# An antibody interface on an Actinomycetes DUF222 protein

The binder covers a patch where several short helices meet their connecting loops, a surface that mixes arginines and acidic residues with glycines and exposed hydrophobic side chains. The target is a DUF222 domain-containing protein from Actinomycetes, and the sequence shown may be just one domain of it.

Target sequence: MTASGPIAVDLDEGERALLRAGLLDWGGPARPTDALAVAMGFSDAARLSQEARALWQEIERTGSLTAQDWRRVMLAVEIVFVSDVVGSGLDWRFTSGISDTQTIETLRGLQRKLPRWRASVQFTLDNDGRVTDLDPNRPRA

The binder is an antibody Fv with a heavy chain (HC) and a light chain (LC), each numbered sequentially.

Starting design: VH: QVQLQQPGAEVVKPGASVRLSCKASGYTFTNYAMNWVKQRPGQGLEWIGNIYPGDGETNHNEKFKSKATLTADTSSSTAYMQLSSLTSDDSAVYYCARVDYLDPDKIYWGQGTTLTVSS VL: DVQMTQSPASLSVSVGETVTITCRASENIGFDVAWYQQKQGKSPQLLVYAADFLAAGVPSRFSGSGSGTQYSLKINSLQSEDFGSYYCQHQGRTRWTFGSGTKLEIK

Predicted starting complex, target first:
Amino acid sequence: MTASGPIAVDLDEGERALLRAGLLDWGGPARPTDALAVAMGFSDAARLSQEARALWQEIERTGSLTAQDWRRVMLAVEIVFVSDVVGSGLDWRFTSGISDTQTIETLRGLQRKLPRWRASVQFTLDNDGRVTDLDPNRPRA
Amino acid sequence: QVQLQQPGAEVVKPGASVRLSCKASGYTFTNYAMNWVKQRPGQGLEWIGNIYPGDGETNHNEKFKSKATLTADTSSSTAYMQLSSLTSDDSAVYYCARVDYLDPDKIYWGQGTTLTVSS
Amino acid sequence: DVQMTQSPASLSVSVGETVTITCRASENIGFDVAWYQQKQGKSPQLLVYAADFLAAGVPSRFSGSGSGTQYSLKINSLQSEDFGSYYCQHQGRTRWTFGSGTKLEIK
């Protein structure tokens, strides 16, 4: 166990629906590369969908994840919603059942509940584009 | 409560057109795609197509692209499917469905409209 | 277009038996599979979504499995209320595809 421990988030029904959609869309509609999956903090493209599903099951069970796991969740959800290149993009309302307008409103609410990690995330890529060192860095105060 | 209300039956003559309705309530109609599904007697389910009422975008099974026209009236929260040039092969139950497989408590099917095409 | 090949087309089985129904997708569709039960004269009812998540209120004797191109629905200790038709479904990016269905009858 890391010293930082799990972070509990009080999720409403819409936030649960968004997290579920964004994590489960990697199981089918989204088409990541290995390099993208690793950059997002997942093992590889083949395992991303399984790992995302496991994160959703933990959210549903406890509402709590480590800071690193929340970062992986938010990256997965943000990318699958926004990116028409690798995510659901323009088809999001069909894959998720949630409108773009409702999604961005809910997403902003979620982001405000979570630590701000952007500037403190560090990782190293090997020659194959895999993350070889991921520092989840502490949230900004 | 989410409900999708469909007329129980329609009887029409061959060669005619018919417009089937699906009235939605209990949710924001414009925020979810509406799907249409055909089932002939004793046969399986066939997806016809869908519409996103918020912008009118449609997707069709190619088999039904010339047969079915999908529209939505946002002021009445009603989705429509028009079937043209009816034949006996069009005799079936037609369902509307709003299925959100990401939220197991929000999976909704209409009761179906039985369309009979007979002379 | 993804095609779903469902088998068997029908089964004649007794209460208490264990049943497995399978679907094969024509291409890798990940976990984008749902399973439905349909009683005669009724609309379909969701059993399983995302390949292996059980829908709310569905008895634990039902289970889904699979990923990629091969999917199964398993019914343990079949009950009398389980007879009817079963369908797999691909919930694609903008499109749906149903399997041809499996009719489960009393032996």

All structures and binding effects here are computed and would need testing in the laboratory. Each design is made from, and compared with, the best one so far, called the current lead.

## Target R93 and the CDR3 loops

The first design changes E to D at HC position 57, in CDR2. The glutamate forms a salt bridge with target R93 but also lies near the like charge of target D91. The mutation is predicted to be tolerated, with no clear gain, so the starting design remains the current lead. Aspartate keeps the bridge and is no longer close to D91, which suggests that this repulsion costs little.

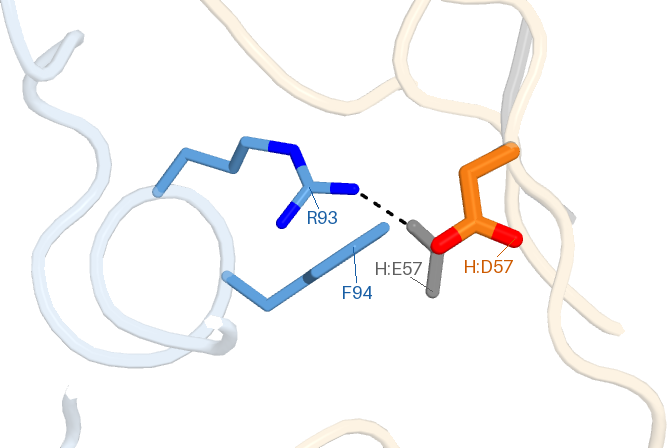
HC E to D at position 57 beside target R93 and F94, with the old side chain in gray, the new one in orange and the target's residues in blue. Here and below, any dashes link polar atoms that lie close in one sampled model; the discussion ignores those that don't recur across predictions.

The next design pairs L to Y at HC position 102 with Y to R at LC position 49. The CDR3 leucine rests against target R20, A21 and L24, with its backbone hydrogen-bonded to R20, while the framework tyrosine only grazes R20. This pair is expected to hurt badly and is dropped. The model cannot place the antibody reliably. Tyrosine may be too bulky for the leucine's site, or the new arginine may repel target R20.

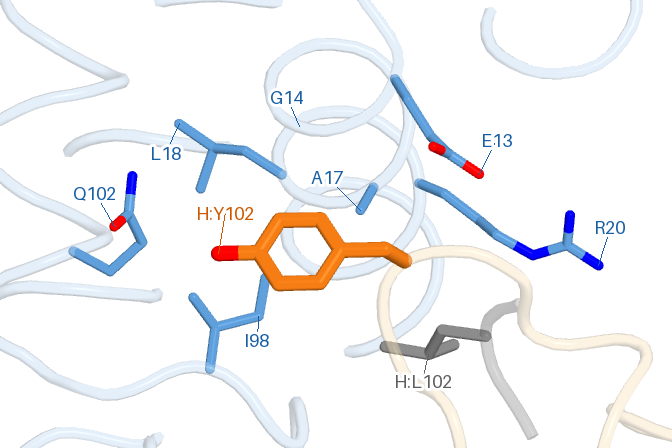
HC L to Y at position 102, overlaid on the earlier design's pose, near target A17, L18 and R20.

In LC CDR3, a design combines R to T at position 93 with T to H at position 94. The arginine forms a salt bridge with target D91 and hydrogen bonds to the backbone of P29, G87 and S88, and the threonine lies against target D91 and F94. By the model, this design is far less likely to bind, and it is set aside. No trustworthy pose emerges. A short, neutral threonine probably cannot replace the arginine's reach and charge, though the histidine may contribute.

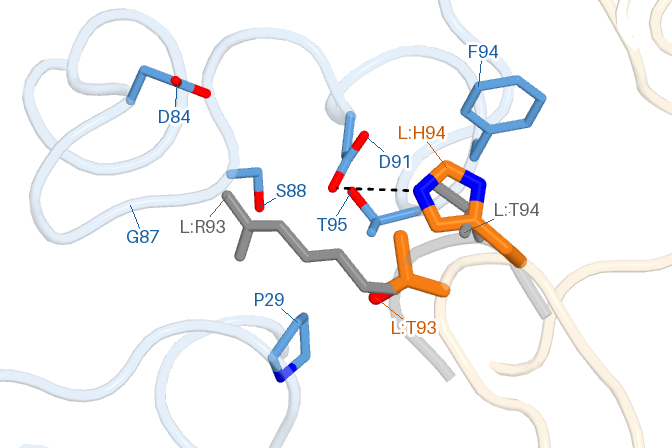
LC R to T at position 93 and T to H at position 94, with target P29, G87, S88, D91 and F94.

## Around target G27 and F94

LC CDR1 receives F to Y at position 31 and D to T at position 32. The phenylalanine sits against target G27, S49 and R53 and shares a backbone hydrogen bond with G27, while the aspartate touches target G28. The combination is predicted to be advantageous and becomes the current lead. Tyrosine keeps those contacts and also reaches target L24, hydrogen-bonding to its backbone. Threonine still touches G28, and LC R93 now lies against target P29. The added hydroxyl could be responsible, as could removing a charge that had no salt-bridge partner.

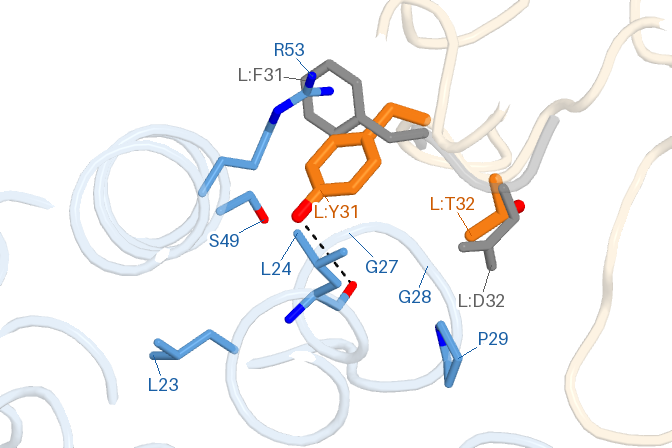
LC F to Y at position 31 and D to T at position 32, with target L24, G27, G28, S49 and R53.

Back in LC CDR3, R changes to P at position 95, where the arginine has no lasting contact with the target. The mutation is predicted to be severely damaging and is not kept. Proline makes no lasting contact either, but HC A33, N50 and Y52 all lose their packing against target F94. The effect looks indirect: proline may reshape the loop or disturb how the two chains fit together around F94.

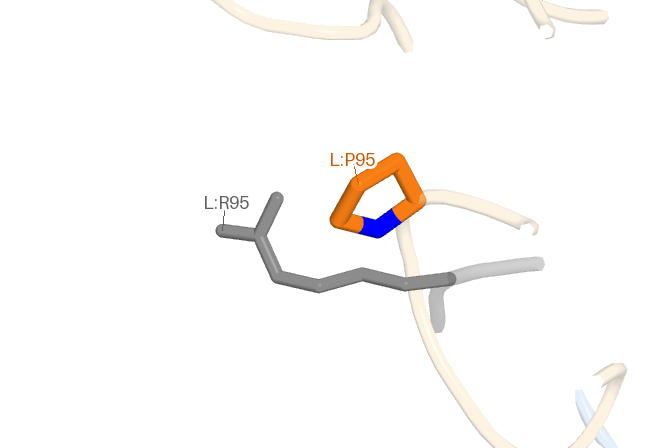
LC R to P at position 95, with no target residue close enough to be drawn.

Next door, T changes to V at LC position 94, replacing the threonine that touches target D91 and F94. The model makes binding less likely, so threonine stays. Valine has nearly the same shape and touches the same residues, so the contacts do not explain the loss. Threonine's hydroxyl may simply suit the edge of a charged patch better than a methyl group does.

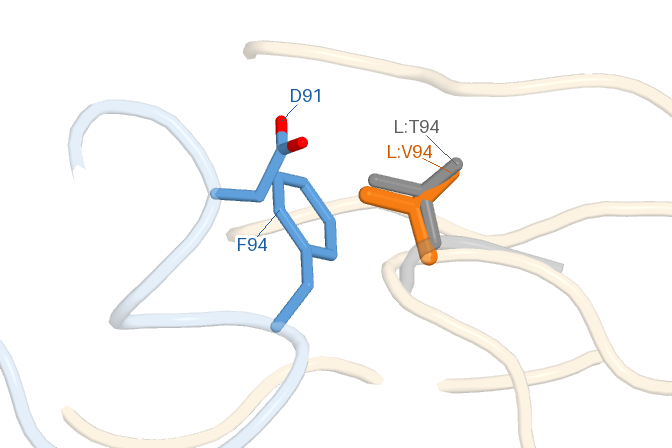
LC T to V at position 94, beside target D91 and F94.

Another design combines E to D at HC position 57 with Y to E at HC position 101. In the current lead, the glutamate pairs with target R93 and touches F94, while the CDR3 tyrosine only brushes target S96 and G97. A large loss of binding is predicted, and neither mutation is kept. The pose becomes uncertain. Because aspartate at 57 is tolerated alone in the starting design, position 101 is the likelier cause, perhaps because its ring supports the loop or a negative charge fits poorly there.

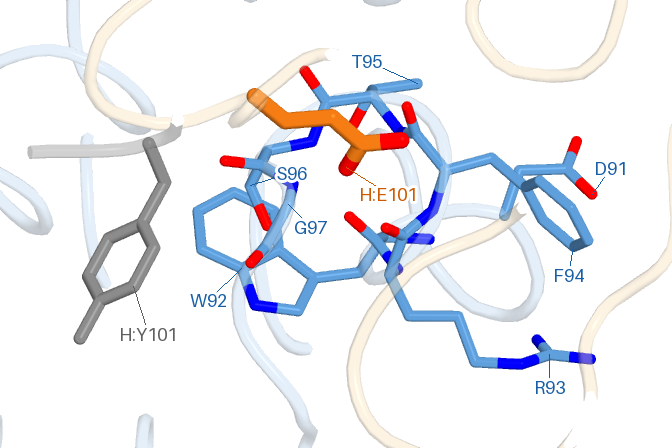
HC Y to E at position 101, overlaid on the earlier design's pose, near target F94, T95, S96 and G97.

The following design changes D to E at HC position 55 and Y back to F at LC position 31. The aspartate forms a salt bridge with target R93, and the tyrosine contacts target L24, G27, S49 and R53. Together they are expected to hurt greatly, leaving the current lead in place. The model finds no dependable arrangement. Phenylalanine is workable in the starting design, so the longer acid may fit R93 poorly, but loss of the tyrosine hydroxyl could also matter.

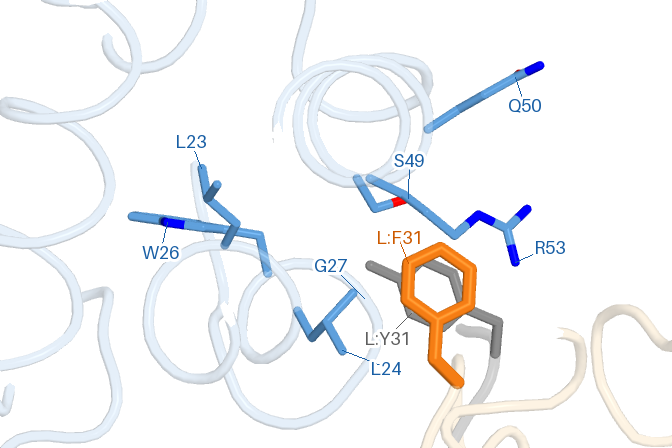
LC Y to F at position 31, with target L24, G27, S49 and R53.

## The target helix from A17 to L24

In HC CDR3, D changes to A at position 100 and D to N at position 103. Neither aspartate holds a steady contact with the target. The pair is expected to help, and this design takes over as the current lead. Alanine lightly touches target T95, S96 and G97, and asparagine hydrogen-bonds to target R20. Nearby, HC L102 gains contact with target D25 and T95, and HC D105 forms a salt bridge with R20. Shedding negative charge may let the loop settle closer, although the two mutations cannot be credited separately.

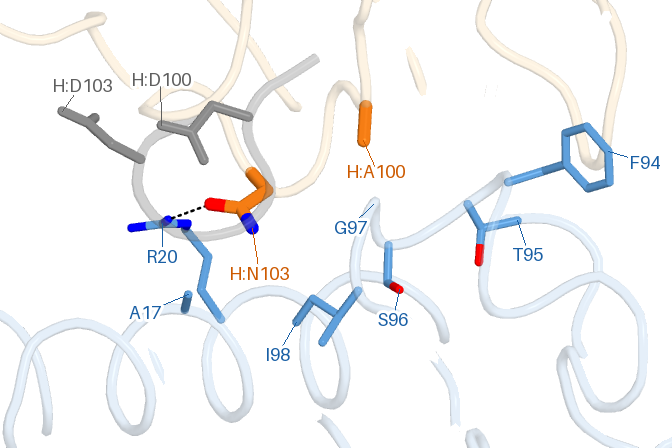
HC D to A at position 100 and D to N at position 103, with the earlier binder overlaid on the new pose, near target A17, R20, T95, S96 and G97.

LC CDR2 then receives A to Q at position 50, where the alanine's backbone hydrogen-bonds to target R53. By the model, the result is more likely to bind, making it the current lead. Glutamine keeps that bond, engages R53 with its side chain and lies against target L24, plausibly filling space that alanine leaves empty. Elsewhere, HC Y101 meets target T95, and HC N103 touches target A17 and bonds to its backbone. In exchange, LC Y31 loses its hold on L24 and HC L102 loses its hydrogen bond to R20.

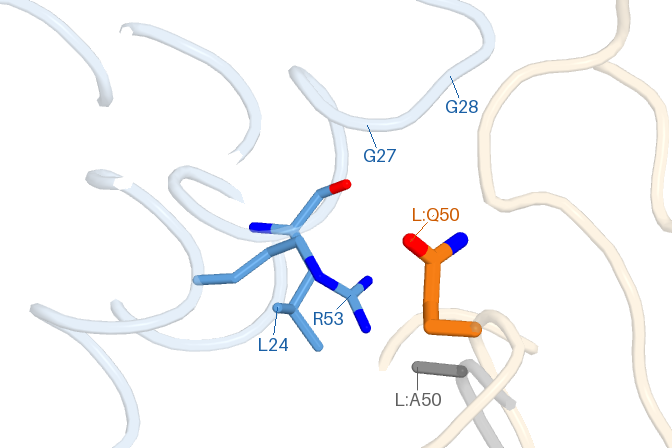
LC A to Q at position 50, with target L24, G27, G28 and R53.

## The target loops at G97 and D91

In HC CDR1, N changes to R at position 31, where the asparagine makes only glancing contact with target G97 and S99. This mutation is predicted to be damaging and is left out. Arginine reaches a hydrogen bond with target Q102, but HC N103 loses its contacts with target A17. The new bond at the rim apparently does not repay the disturbance elsewhere.

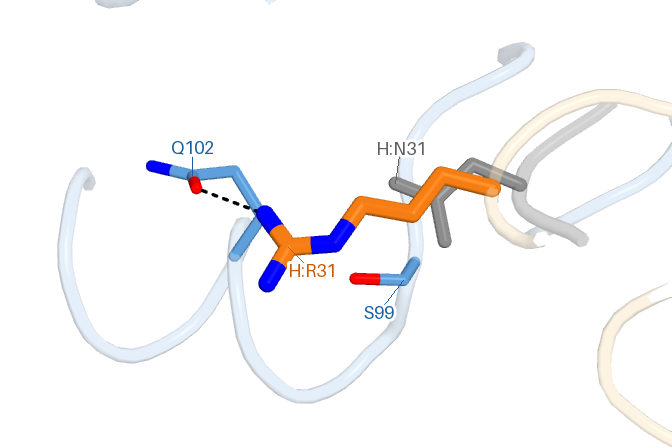
HC N to R at position 31, beside target S99 and Q102.

The neighboring mutation is Y to H at HC position 32, whose tyrosine rests on target G97. It is expected to help and is carried into the current lead. Histidine hydrogen-bonds to the G97 backbone. Glycine leaves its backbone accessible, so a smaller, polar ring probably makes better use of this spot.

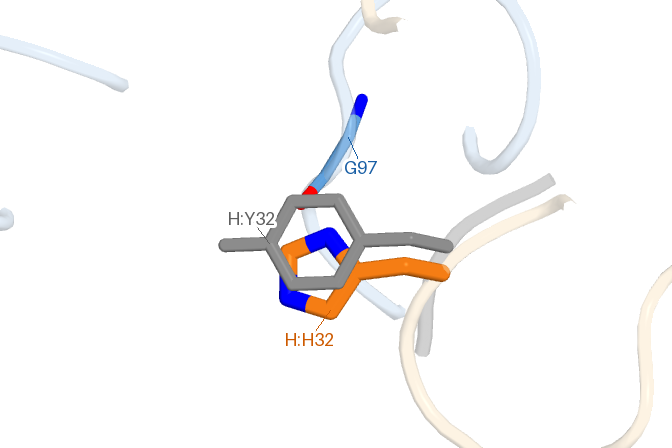
HC Y to H at position 32, beside target G97.

A further design joins D to F at HC position 105 with T to H at LC position 94. The aspartate forms the salt bridge with target R20, and the threonine touches target D91 and F94. Binding is less likely by the model, and the current lead stands. Histidine keeps the packing and adds a hydrogen bond to D91, but phenylalanine finds no stable partner. HC L102 also loses contact with target S96, and HC N103 with A17. Losing the bridge may loosen HC CDR3, though histidine is never tested alone.

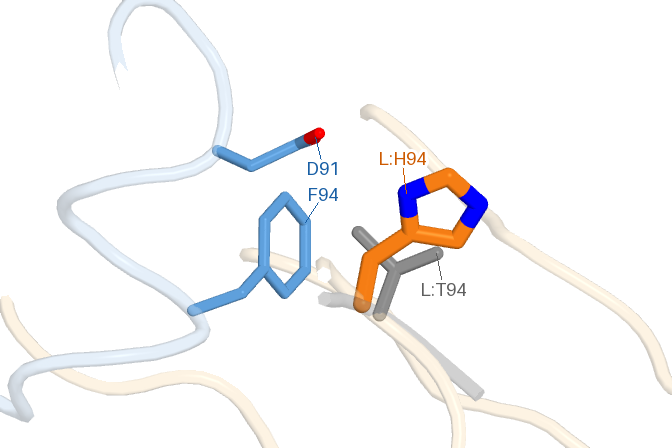
LC T to H at position 94, beside target D91 and F94.

On the LC, Y changes to G at position 31 and R to I at position 93. The tyrosine lies against target G27 and R53, while the arginine pairs with target D91, touches P29 and bonds to the G87 and S88 backbone. This design is predicted to be strongly damaging and is discarded. The complex cannot be modelled with confidence. Glycine removes the ring and isoleucine cannot make the arginine's polar contacts, so either could account for the loss.

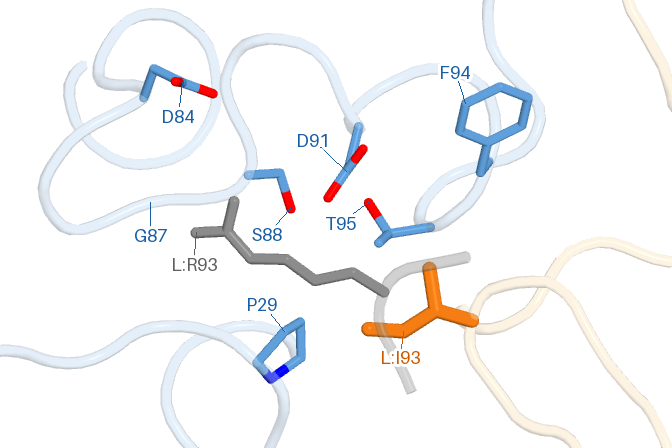
LC R to I at position 93, with target P29, G87, S88, D91 and F94.

## What the target surface asks of a binder

The best design overall carries H32, A100 and N103 on the HC, and Y31, T32 and Q50 on the LC. It is predicted to be far more likely to bind than the starting design, and its interface is modelled with confidence.

Final design: VH: QVQLQQPGAEVVKPGASVRLSCKASGYTFTNHAMNWVKQRPGQGLEWIGNIYPGDGETNHNEKFKSKATLTADTSSSTAYMQLSSLTSDDSAVYYCARVAYLNPDKIYWGQGTTLTVSS VL: DVQMTQSPASLSVSVGETVTITCRASENIGYTVAWYQQKQGKSPQLLVYQADFLAAGVPSRFSGSGSGTQYSLKINSLQSEDFGSYYCQHQGRTRWTFGSGTKLEIK

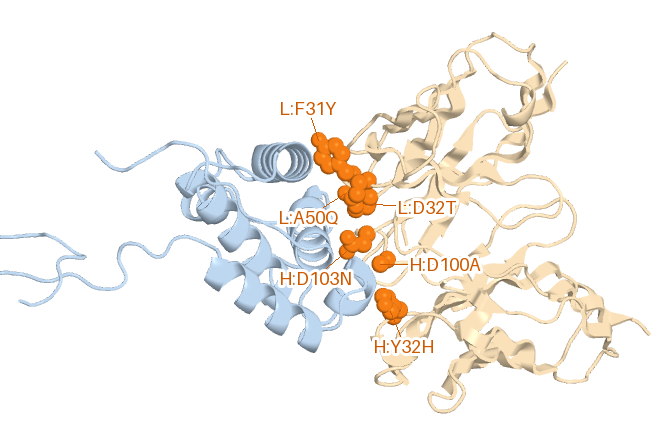
The whole final complex, with the target in pale blue, the binder in pale orange and side chains that differ from the start as orange spheres.

The predictions favor enclosing target F94 with HC A33, N50, Y52 and E57 and LC T94, and covering target L24 with HC L102 and LC Q50 and F53. Around these hydrophobic contacts, they favor matched charges: acids at HC 55 and 57 for target R93, HC D105 for R20, LC D52 for R53, and LC R93 for D91. Exposed target backbone suits polar partners, with HC H32 at G97 and HC N103 at A17 and S96, while an aromatic ring at LC 31 covers G27. Neutral residues at HC 100 and 103 and at LC 32 are also favored, though each is tested only in a pair.

The predictions argue against proline at LC 95, valine at LC 94 and arginine at HC 31. Evidence from paired mutations also cautions against replacing LC R93 or HC Y101, L102 or D105, and against lengthening HC D55. Even a residue with little or no target contact may support the loops that do the binding.